A strand phenylalanine stands out on this target, a broad greasy ring on a face otherwise rich in charge: lysines on one side, acidic residues along a helix. The target is a bacterial protein annotated as a phage metallopeptidase domain, and the binder is a small helical protein of 83 residues. All structures and binding effects described here are predicted by computation, not measured, and whether any design truly binds is unknown.

Target sequence: MASFKKNDLKVVSDALEIAEDATGNFYKFSLGQWKRHRYDVKTRSSFKPGEMNFSALAVLFKGMRMVEDFHPRTKDKDFYFICLQDHSILEVLERDRYLTLLPLLIYVFTHELVHIVRFCNFFQMFDASQKQRFEEEGIVHRTTFEILKDFSLPNLDYVLDSYRDHRMCEIVS

Starting binder sequence: MKSLAELLREEIRDAGLEDDPEYEEAMEEISDYLEKAERTGRDADFDEAYDKAVDYLFEQPEVHIRFLRLLKRALRRHRRQRR

Folding the sequences together gives this model.
Amino acid sequence: MASFKKNDLKVVSDALEIAEDATGNFYKFSLGQWKRHRYDVKTRSSFKPGEMNFSALAVLFKGMRMVEDFHPRTKDKDFYFICLQDHSILEVLERDRYLTLLPLLIYVFTHELVHIVRFCNFFQMFDASQKQRFEEEGIVHRTTFEILKDFSLPNLDYVLDSYRDHRMCEIVS
Amino acid sequence: MKSLAELLREEIRDAGLEDDPEYEEAMEEISDYLEKAERTGRDADFDEAYDKAVDYLFEQPEVHIRFLRLLKRALRRHRRQRR
């Protein structure tokens, strides 16, 4: 099974920077707004059991961070992990030579960050029904396109066109 | 004028990650490289500090990708201070 290589991690970091900036601009974030949207990113080498997915490019998990050394604080339990599915992403890139890693990850990260923003602002419950999750995916999908449609980045238009009618990311509760 | 380490701690705090001991371990791992880059001001030494962080993350899966993002922001902010 393929995993990201060391140089791929640099691209992951660059994509995250662009996606954070784009998403923050869309929601008009001020200084420190991402503090209220606690999250981190894992790749396959960091997965715990159950974090692998063979049909999605990323999976969003709600988790806990650093609670064992401190008394429980409900605010500290709103932490999210974006689990990039190295295997799935690399397979898509191999299958379509017009896709490249950077613009694909910008799309994937923007999609997941929109989910996180919406969860943190109580527009959607993480444990919502299957129907509500389907409707939420529609909103997040359209919002992602609105955020990214005006970017002048090579091959990003191709990614947006390729995923216009496909929702390739999953949320697992 | 803030040091590289101070800027990196600010980025980690602003991301809500200041309580994660894995971030402190990552900072300790690259501290000599940060001090060298700060001392010399050379682009190559900033690049080396970043590359060491990538090496550490690749070898130590418990530290997560956002550290690289925050480090890159801190490096950028420090270079602006130097003018």

The phenylalanine is target Phe79, and Leu17 of the binder packs on it. Binder Phe58, Val54, Asp51 and Asp55 meet the target's Lys6 and Lys10, while Ile65 lies against its strand. Binder Arg66, Arg69, Lys72 and Arg76 face its acidic helix residues. Each design below changes the template, the best version so far. Its replacements are carried forward only if the model favors it over the template.

### Binder Tyr23, Arg66 and Arg69

What happens with tryptophan in place of Tyr23, valine in place of Arg66 and histidine in place of Arg69? Tyr23 hydrogen-bonds to target Asp40. Arg66 forms a salt bridge with target Glu20 and reaches the backbone of Tyr39, and Arg69 pairs with target Glu20 and Asp21.

This design is less likely to bind, by the model, so the template stays. Trp23 has no steady contact, Val66 packs on target Tyr39, Asp40 and Val41, and His69 keeps only a hydrogen bond to Glu20. A likely reason is the loss of positive charge opposite acidic residues, though the three effects can't be separated.

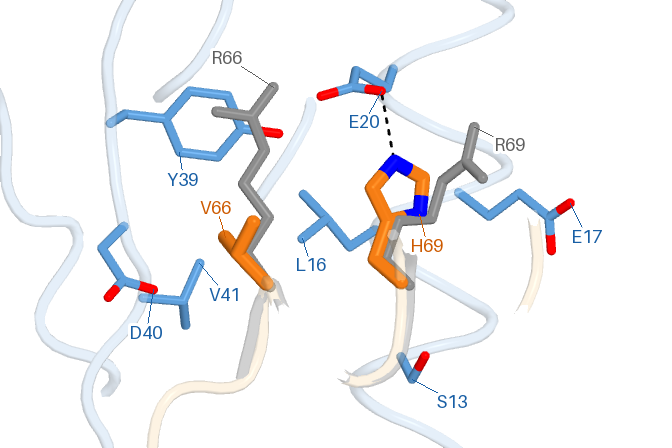
Histidine in place of Arg69 and valine in place of Arg66, near target Glu17, Glu20, Tyr39 and Asp40; old side chains are gray, new ones orange and target residues blue. In every panel, a dashed line is a polar contact in that particular model; the text follows the consensus of the predictions, so the two can differ.

### Binder Leu17 and Asp55

Leu17 packs on target Phe79, and Asp55 forms a salt bridge with target Lys6. Can tyrosine in place of Leu17 and alanine in place of Asp55 serve as well?

By the model, the pair is less likely to bind than the template, which is kept. Tyr17 still packs on Phe79 and adds a hydrogen bond to target Asp40, but Ala55 hardly meets Lys6. Alanine has no charge to offer a lysine, which may be part of the cost.

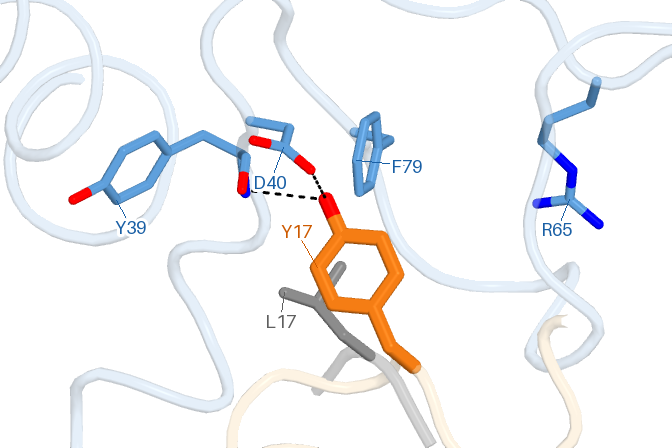
Tyrosine in place of Leu17, near target Tyr39, Asp40, Arg65 and Phe79.

### Binder Ala15, Asp51 and His64

Consider threonine in place of Ala15, histidine in place of Asp51 and arginine in place of His64. Ala15 makes only slight contact with target Trp34 and Lys35, Asp51 holds a salt bridge with target Lys10, and His64 packs on target Asp40 and Lys42. Is the new trio an improvement?

The model says it is less likely to bind, and the template is unchanged. Thr15 still makes only slight contact, and His51 loses the salt bridge. Arg64 packs on target Asp40 and Phe81 but sits close to target Arg65, so repulsion between like charges may contribute.

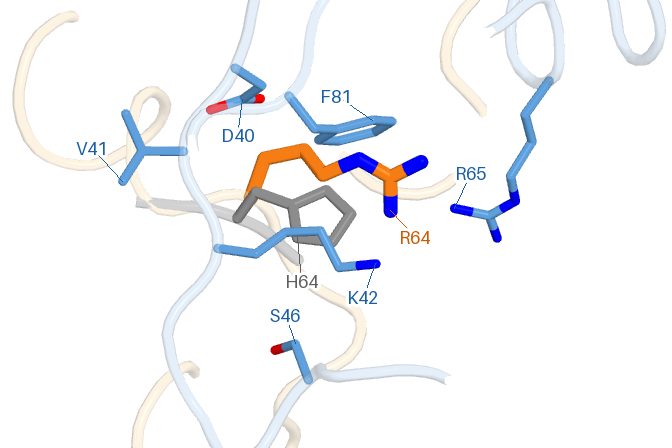
Arginine in place of His64, near target Asp40, Lys42, Arg65 and Phe81.

### Binder Pro21 and Asp51

Pro21 has no steady contact with the target, while Asp51 pairs with target Lys10. What follows from alanine in place of Pro21 and threonine in place of Asp51?

Less likely to bind, by the model, than the template, which again stays. Ala21 touches nothing, as before, and Thr51 only grazes Lys10. The lost salt bridge is the clearest change at the interface, since threonine is neutral, but an effect of Ala21 on the binder's own fold isn't excluded.

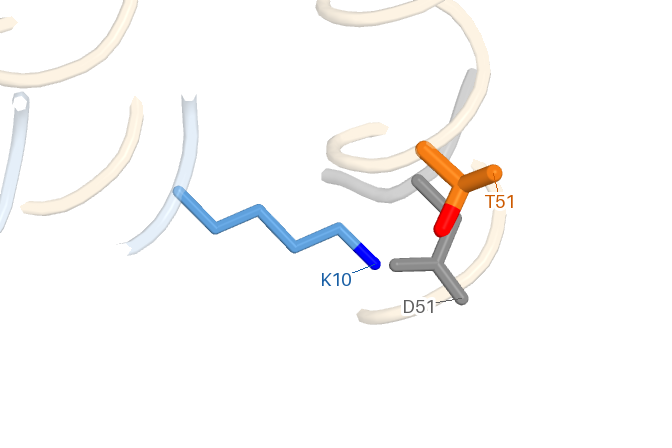
Threonine in place of Asp51, near target Lys10.

### Binder Arg13 and Ile65

Ile65 packs on target Leu9, Val12, Val41 and Thr43, and its backbone bonds to that of Val41. Arg13 lies at the edge, just reaching target Lys35. How does the design with glutamine in place of Arg13 and tyrosine in place of Ile65 compare?

It is less likely to bind, by the model, and isn't carried forward. Gln13 is as marginal as Arg13 was. Tyr65 keeps the backbone bond and gains a hydrogen bond to Thr43, but no longer packs on Val12 or Val41. Perhaps the larger, more polar side chain suits this greasy patch less well.

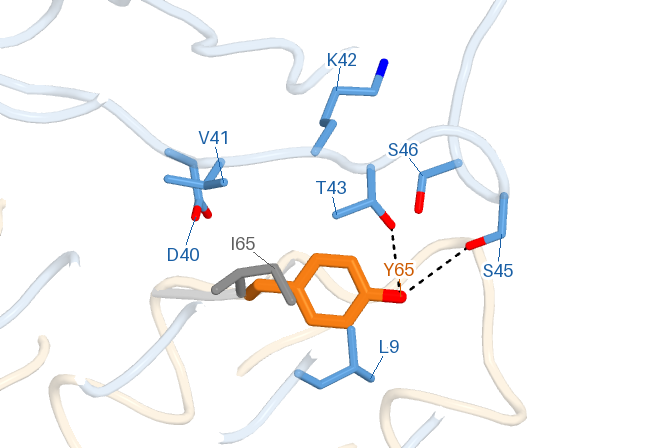
Tyrosine in place of Ile65, near target Leu9, Val41 and Thr43.

### Binder Pro61, Arg69 and Arg73

Now take glutamate in place of Pro61, leucine in place of Arg69 and lysine in place of Arg73. Pro61 bonds to target Ser46 through its backbone, Arg69 pairs with target Glu20 and Asp21, and Arg73 hardly reaches Asp21. Does giving up Arg69's charge matter here?

This design is more likely to bind, by the model, and becomes the template with all three replacements. Glu61 keeps the backbone bond, Leu69 packs on target Leu16 and Glu17, and Lys73 forms a salt bridge with Glu20. One plausible reading is that leucine suits the greasy Leu16 while Lys73 supplies charge nearby; the trio was not split.

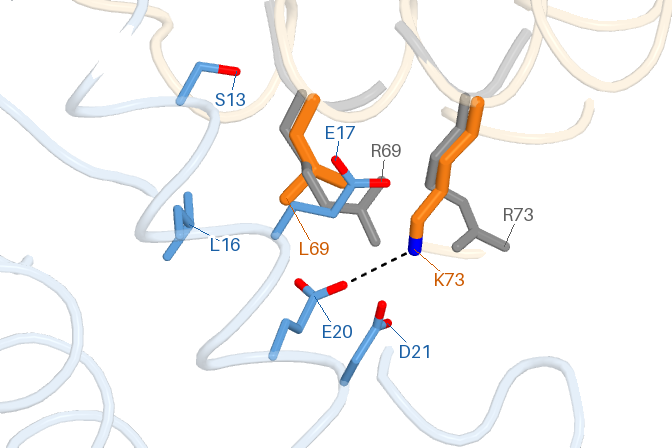
Leucine in place of Arg69 and lysine in place of Arg73, near target Leu16, Glu17, Glu20 and Asp21.

### Binder Glu61 and Leu68

With Glu61 bonding through its backbone to target Ser46, and Leu68 packing on target Ser13, what do aspartate in place of Glu61 and asparagine in place of Leu68 do?

Together they make a design less likely to bind, by the model, so the template holds. Asp61 and Asn68 both keep only faint contact, and binder Tyr50 loses its hydrogen bond to Ser13. Asparagine's smaller, polar side chain may pack less well than leucine's, though either replacement could be responsible.

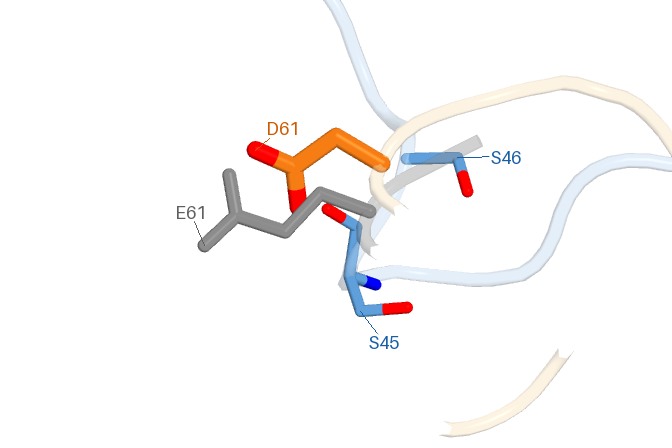
Aspartate in place of Glu61, near target Ser45 and Ser46.

### Binder Glu61, Arg66 and Leu68

Would lysine in place of Glu61, proline in place of Arg66 and arginine in place of Leu68 be tolerated? The old residues are the backbone partner of target Ser46, the many-handed arginine at target Glu20, Tyr39 and Asp40, and the leucine on target Ser13.

By the model this design is much less likely to bind, and the template stays. The predicted placement is too uncertain for any new contact to be read. Proline within a helix is a probable culprit, because it can't make the usual backbone hydrogen bond, but the other two changes may add to the damage.

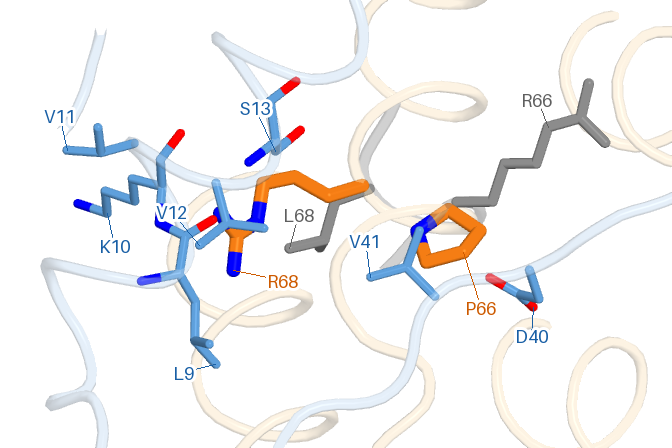
Proline in place of Arg66 and arginine in place of Leu68, laid onto the earlier design's pose, near target Lys10, Ser13, Asp40 and Val41.

### Binder Val63 and Lys72

Val63 packs on target Lys42, and Lys72 forms salt bridges with target Asp14 and Glu17. What is the effect of alanine in place of Val63 and arginine in place of Lys72?

The design is more likely to bind, by the model, and both replacements enter the template. Ala63 still packs on Lys42; Arg72 keeps the salt bridge with Asp14 but not the one with Glu17. Ile65 gains a backbone bond to target Asp40, while Glu61 loses its bond to Ser46. These mixed contacts don't clearly explain the gain, though positive charge at position 72 is preserved.

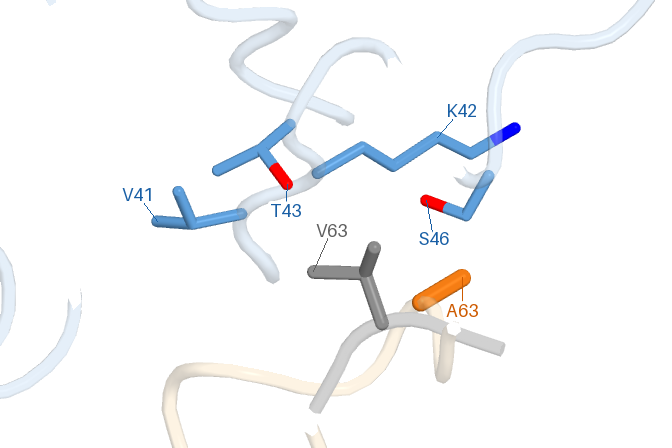
Alanine in place of Val63, near target Val41, Lys42, Thr43 and Ser46.

### Binder Asp19 and Phe58

Phe58 packs on target Lys5, Lys6 and Leu9; Asp19 is at most a light neighbor of target Arg73. With lysines so near, might glutamate in place of Phe58 do well, alongside asparagine in place of Asp19?

The model rates the pair less likely to bind, leaving the template as it was. Glu58 hydrogen-bonds to the backbone of Lys6 and packs on Lys6 and Leu9, but leaves Lys5. Asn19 only brushes target Val67 and Glu68. Swapping a greasy ring for a charged side chain probably costs packing that the new bond doesn't repay.

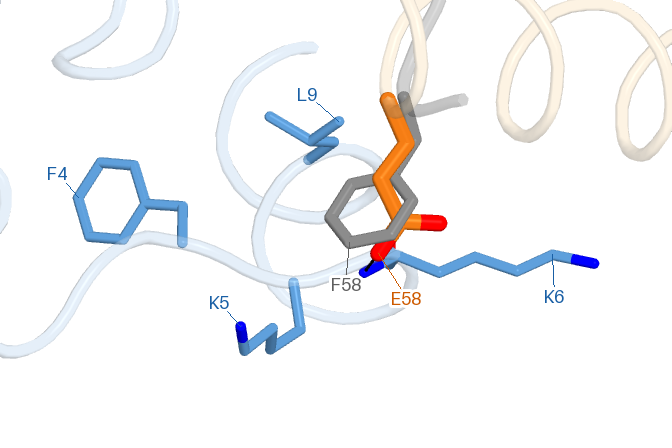
Glutamate in place of Phe58, near target Phe4, Lys5, Lys6 and Leu9.

### Binder Ala15, Glu61 and Arg72

Next come proline in place of Ala15, aspartate in place of Glu61 and isoleucine in place of Arg72. In the template Ala15 is marginal, Glu61 packs on target Ser45, and Arg72 pairs with target Asp14. How well does the set hold up?

Much less likely to bind, by the model; nothing is kept. The complex is not placed with confidence, so new contacts can't be described. Isoleucine can't replace arginine's charge, and proline may disturb helix 1, but their shares are unknown.

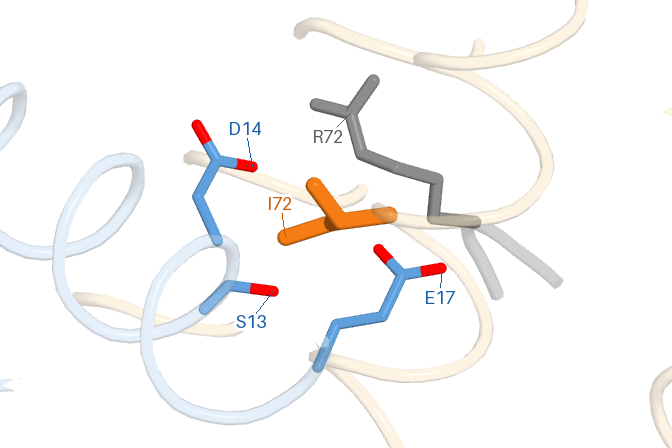
Isoleucine in place of Arg72, laid onto the earlier design's pose, near target Ser13, Asp14 and Glu17.

### Binder Leu17 and Glu18

Leu17 rests on target Phe79, and Glu18 is only loosely near target Lys35. What do tyrosine in place of Leu17 and glutamine in place of Glu18 bring?

A design much less likely to bind, by the model, and the template remains. Yet Tyr17 still packs on Phe79 and hydrogen-bonds to the backbone of target Tyr39, while Gln18 has no steady contact. Those contacts don't account for so large a drop.

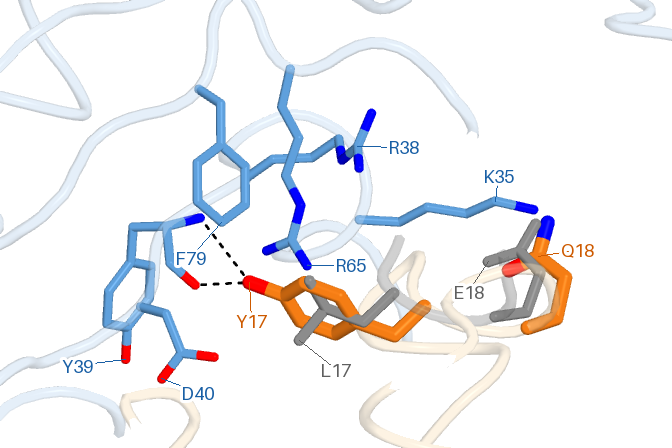
Tyrosine in place of Leu17 and glutamine in place of Glu18, near target Lys35, Tyr39, Asp40 and Phe79.

### Binder Leu68 and Arg72

Suppose histidine stands in place of Leu68, which packs on target Ser13, and glycine in place of Arg72, which pairs with target Asp14. Does the interface survive?

By the model, binding becomes much less likely, so neither replacement is retained. His68 packs on target Lys10 and Ser13 and hydrogen-bonds to Ser13, but Gly72 touches nothing. Tyr50 and Leu69 also lose their bonds to Ser13. Glycine brings no charge to meet Asp14, a likely but unproven part of the loss.

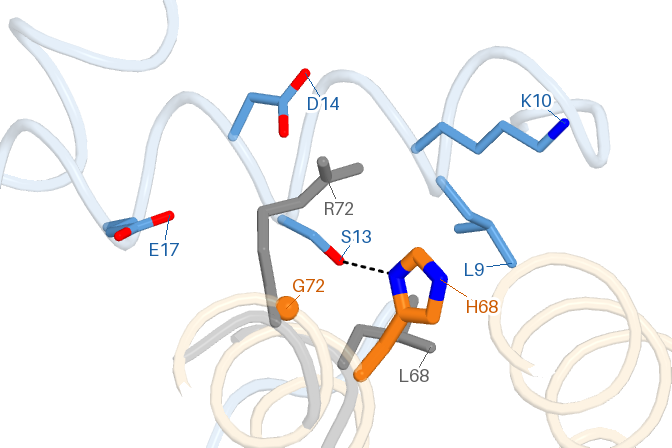
Histidine in place of Leu68 and glycine in place of Arg72, near target Lys10, Ser13, Asp14 and Glu17.

### Binder Val54, Glu61 and Lys73

Val54 packs on target Lys6 and Lys10, Glu61 on target Ser45, and Lys73 pairs with target Glu20. Where do asparagine in place of Val54, leucine in place of Glu61 and glutamine in place of Lys73 lead?

To a design much less likely to bind, by the model; the template is untouched. Asn54 hydrogen-bonds to the backbone of Lys6 and packs on Lys10, Leu61 has slight contact, and Gln73 hydrogen-bonds to target Glu17. Neutral glutamine can't form the old salt bridge, which may matter, but no single change can be blamed.

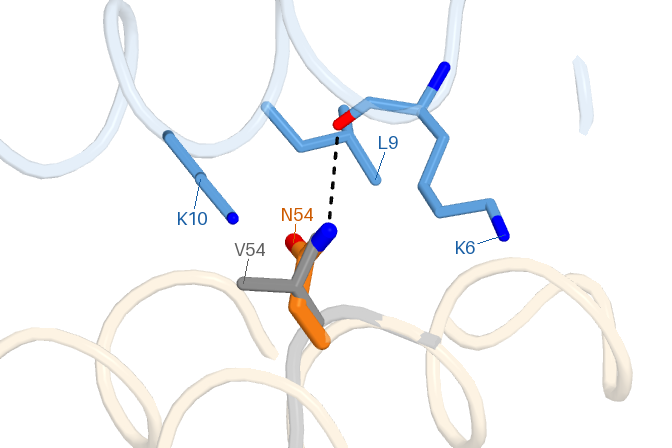
Asparagine in place of Val54, near target Lys6, Leu9 and Lys10.

### Binder Arg13, Phe58 and Glu62

Is tyrosine an adequate stand-in for Phe58, when joined by proline in place of Arg13 and glutamine in place of Glu62? Phe58 packs on target Lys5, Lys6 and Leu9, whereas Arg13 and Glu62 are peripheral, near target Lys35 and Ser46.

The combination is less likely to bind, by the model, and is set aside. Tyr58 keeps all three packing partners, Pro13 packs on Lys35, and Gln62 stays marginal. Asp14, however, loses its backbone bond to Lys35. Proline's disruption of helix 1 is one possible reason, beside an unknown effect of Tyr58.

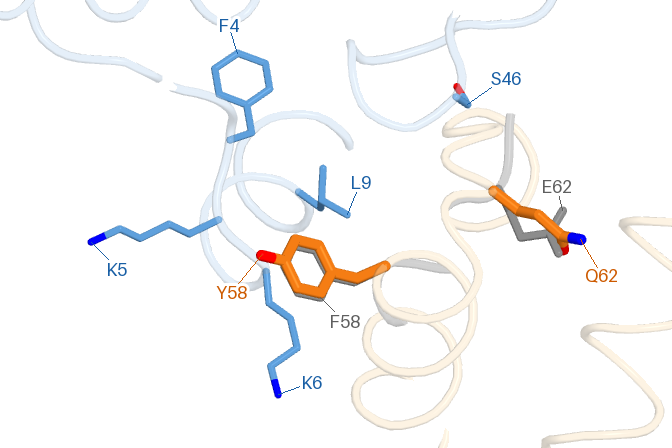
Tyrosine in place of Phe58 and glutamine in place of Glu62, near target Lys5, Lys6, Leu9 and Ser46.

### Binder Asp20, Tyr23 and Lys73

What if the charge at position 73 is reversed, with glutamate in place of Lys73, serine in place of Asp20 and arginine in place of Tyr23? Lys73 pairs with target Glu20, Tyr23 hydrogen-bonds to target Asp40, and binder Asp20 has no steady contact.

The design is less likely to bind, by the model, and the template stands. None of the three new residues makes a steady contact, and the whole binder shifts on the target. Glu73 would repel the target's acidic residues, a reasonable partial explanation.

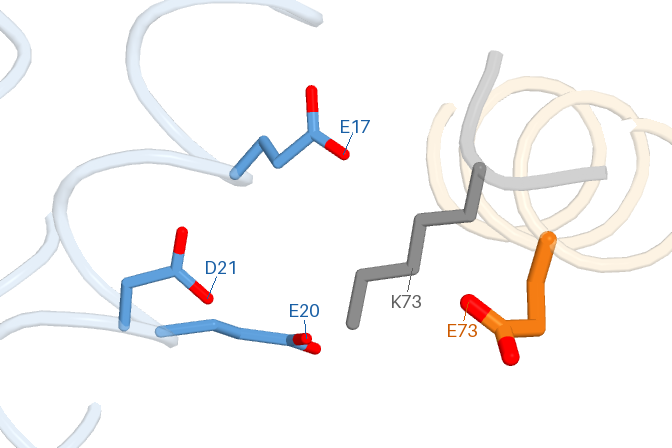
Glutamate in place of Lys73, near target Glu17, Glu20 and Asp21.

### Binder Leu17, Glu18 and Glu61

Tyrosine in place of Leu17 returns, now with alanine in place of Glu18 and methionine in place of Glu61. Leu17 packs on target Phe79, Glu18 lies loosely by target Lys35, and Glu61 packs on target Ser45. Does this company change the result?

It is much less likely to bind, by the model, and the template is kept. With no trustworthy placement, the new contacts are unknown and the cause stays open.

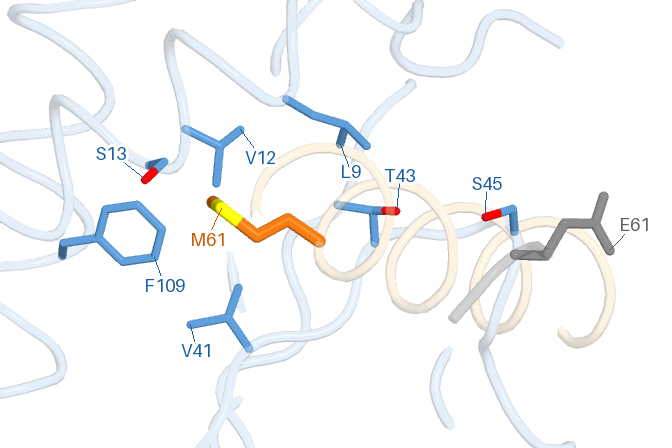
Methionine in place of Glu61, laid onto the earlier design's pose, near target Leu9, Val41, Thr43 and Ser45.

### Binder Asp14, Arg72 and Arg76

Asp14 packs on target Gly32 and its backbone bonds to that of Lys35; Arg72 and Arg76 pair with target Asp14 and Glu17. How do glutamate in place of binder Asp14, glutamate in place of Arg72 and glutamine in place of Arg76 fare?

Much less likely to bind, by the model, so the template is final. Glu14 and Gln76 keep only slight contact, and Glu72 has none. Both salt bridges are gone, and the negative charge at position 72 probably repels target Asp14, though the three effects remain entangled.

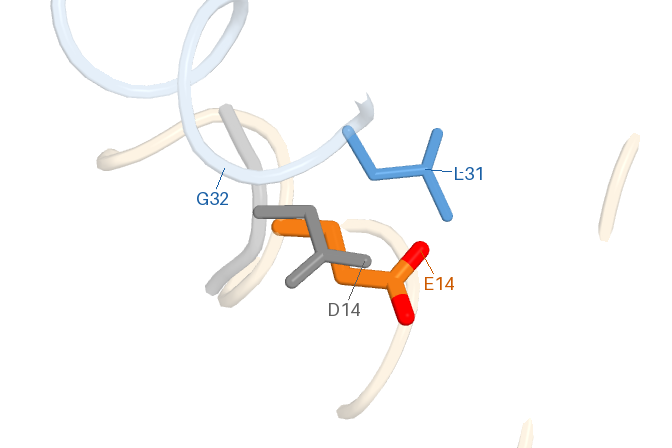
Glutamate in place of binder Asp14, near target Leu31 and Gly32.

### What this target wants from a binder

The best design carries glutamate in place of Pro61, alanine in place of Val63, leucine in place of Arg69, arginine in place of Lys72 and lysine in place of Arg73. It is much more likely to bind than the starting design, by the model.

Final binder sequence: MKSLAELLREEIRDAGLEDDPEYEEAMEEISDYLEKAERTGRDADFDEAYDKAVDYLFEQEEAHIRFLLLLRKALRRHRRQRR

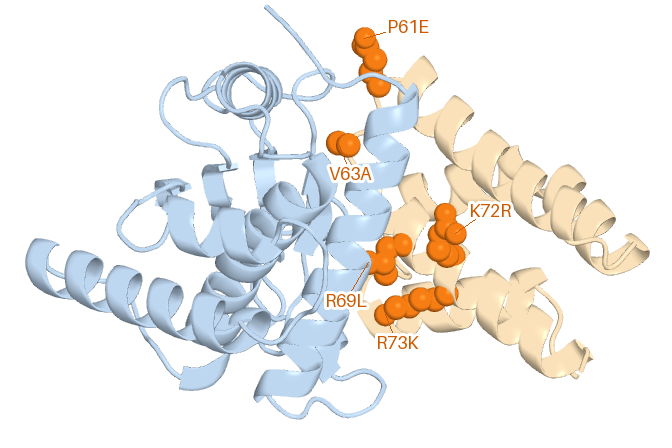
The whole final complex, with the target pale blue, the binder pale orange and the side chains that differ from the start as orange spheres.

The predictions favor matching each patch of the target with its own chemistry. Against the target's acidic helix, positions 66, 72, 73 and 76 of the binder carry positive charge, and every design that removes it is less likely to bind, by the model. Position 69 is different: leucine there belongs to a favored set, beside a lysine at 73. On the lysine side, Asp51 and Asp55 supply negative charge to target Lys10 and Lys6, and neutral replacements, or histidine at 51, appear only in disfavored designs.

Between these patches, greasy side chains do the packing: Leu17 on Phe79, Phe58 and Val54 around Lys6, Ile65 on Leu9 and Val41, Leu68 on Ser13. Polar or charged replacements at these positions never come out ahead, even when they gain a hydrogen bond. Tyrosine for Leu17 is disfavored in three different companies, though never tested alone.

The predictions also advise against proline in the helices and negative charge at 72 or 73. At position 61, glutamate is the favored choice so far; aspartate, lysine, leucine and methionine all sit in disfavored sets, but always with other changes, so that lesson remains tentative.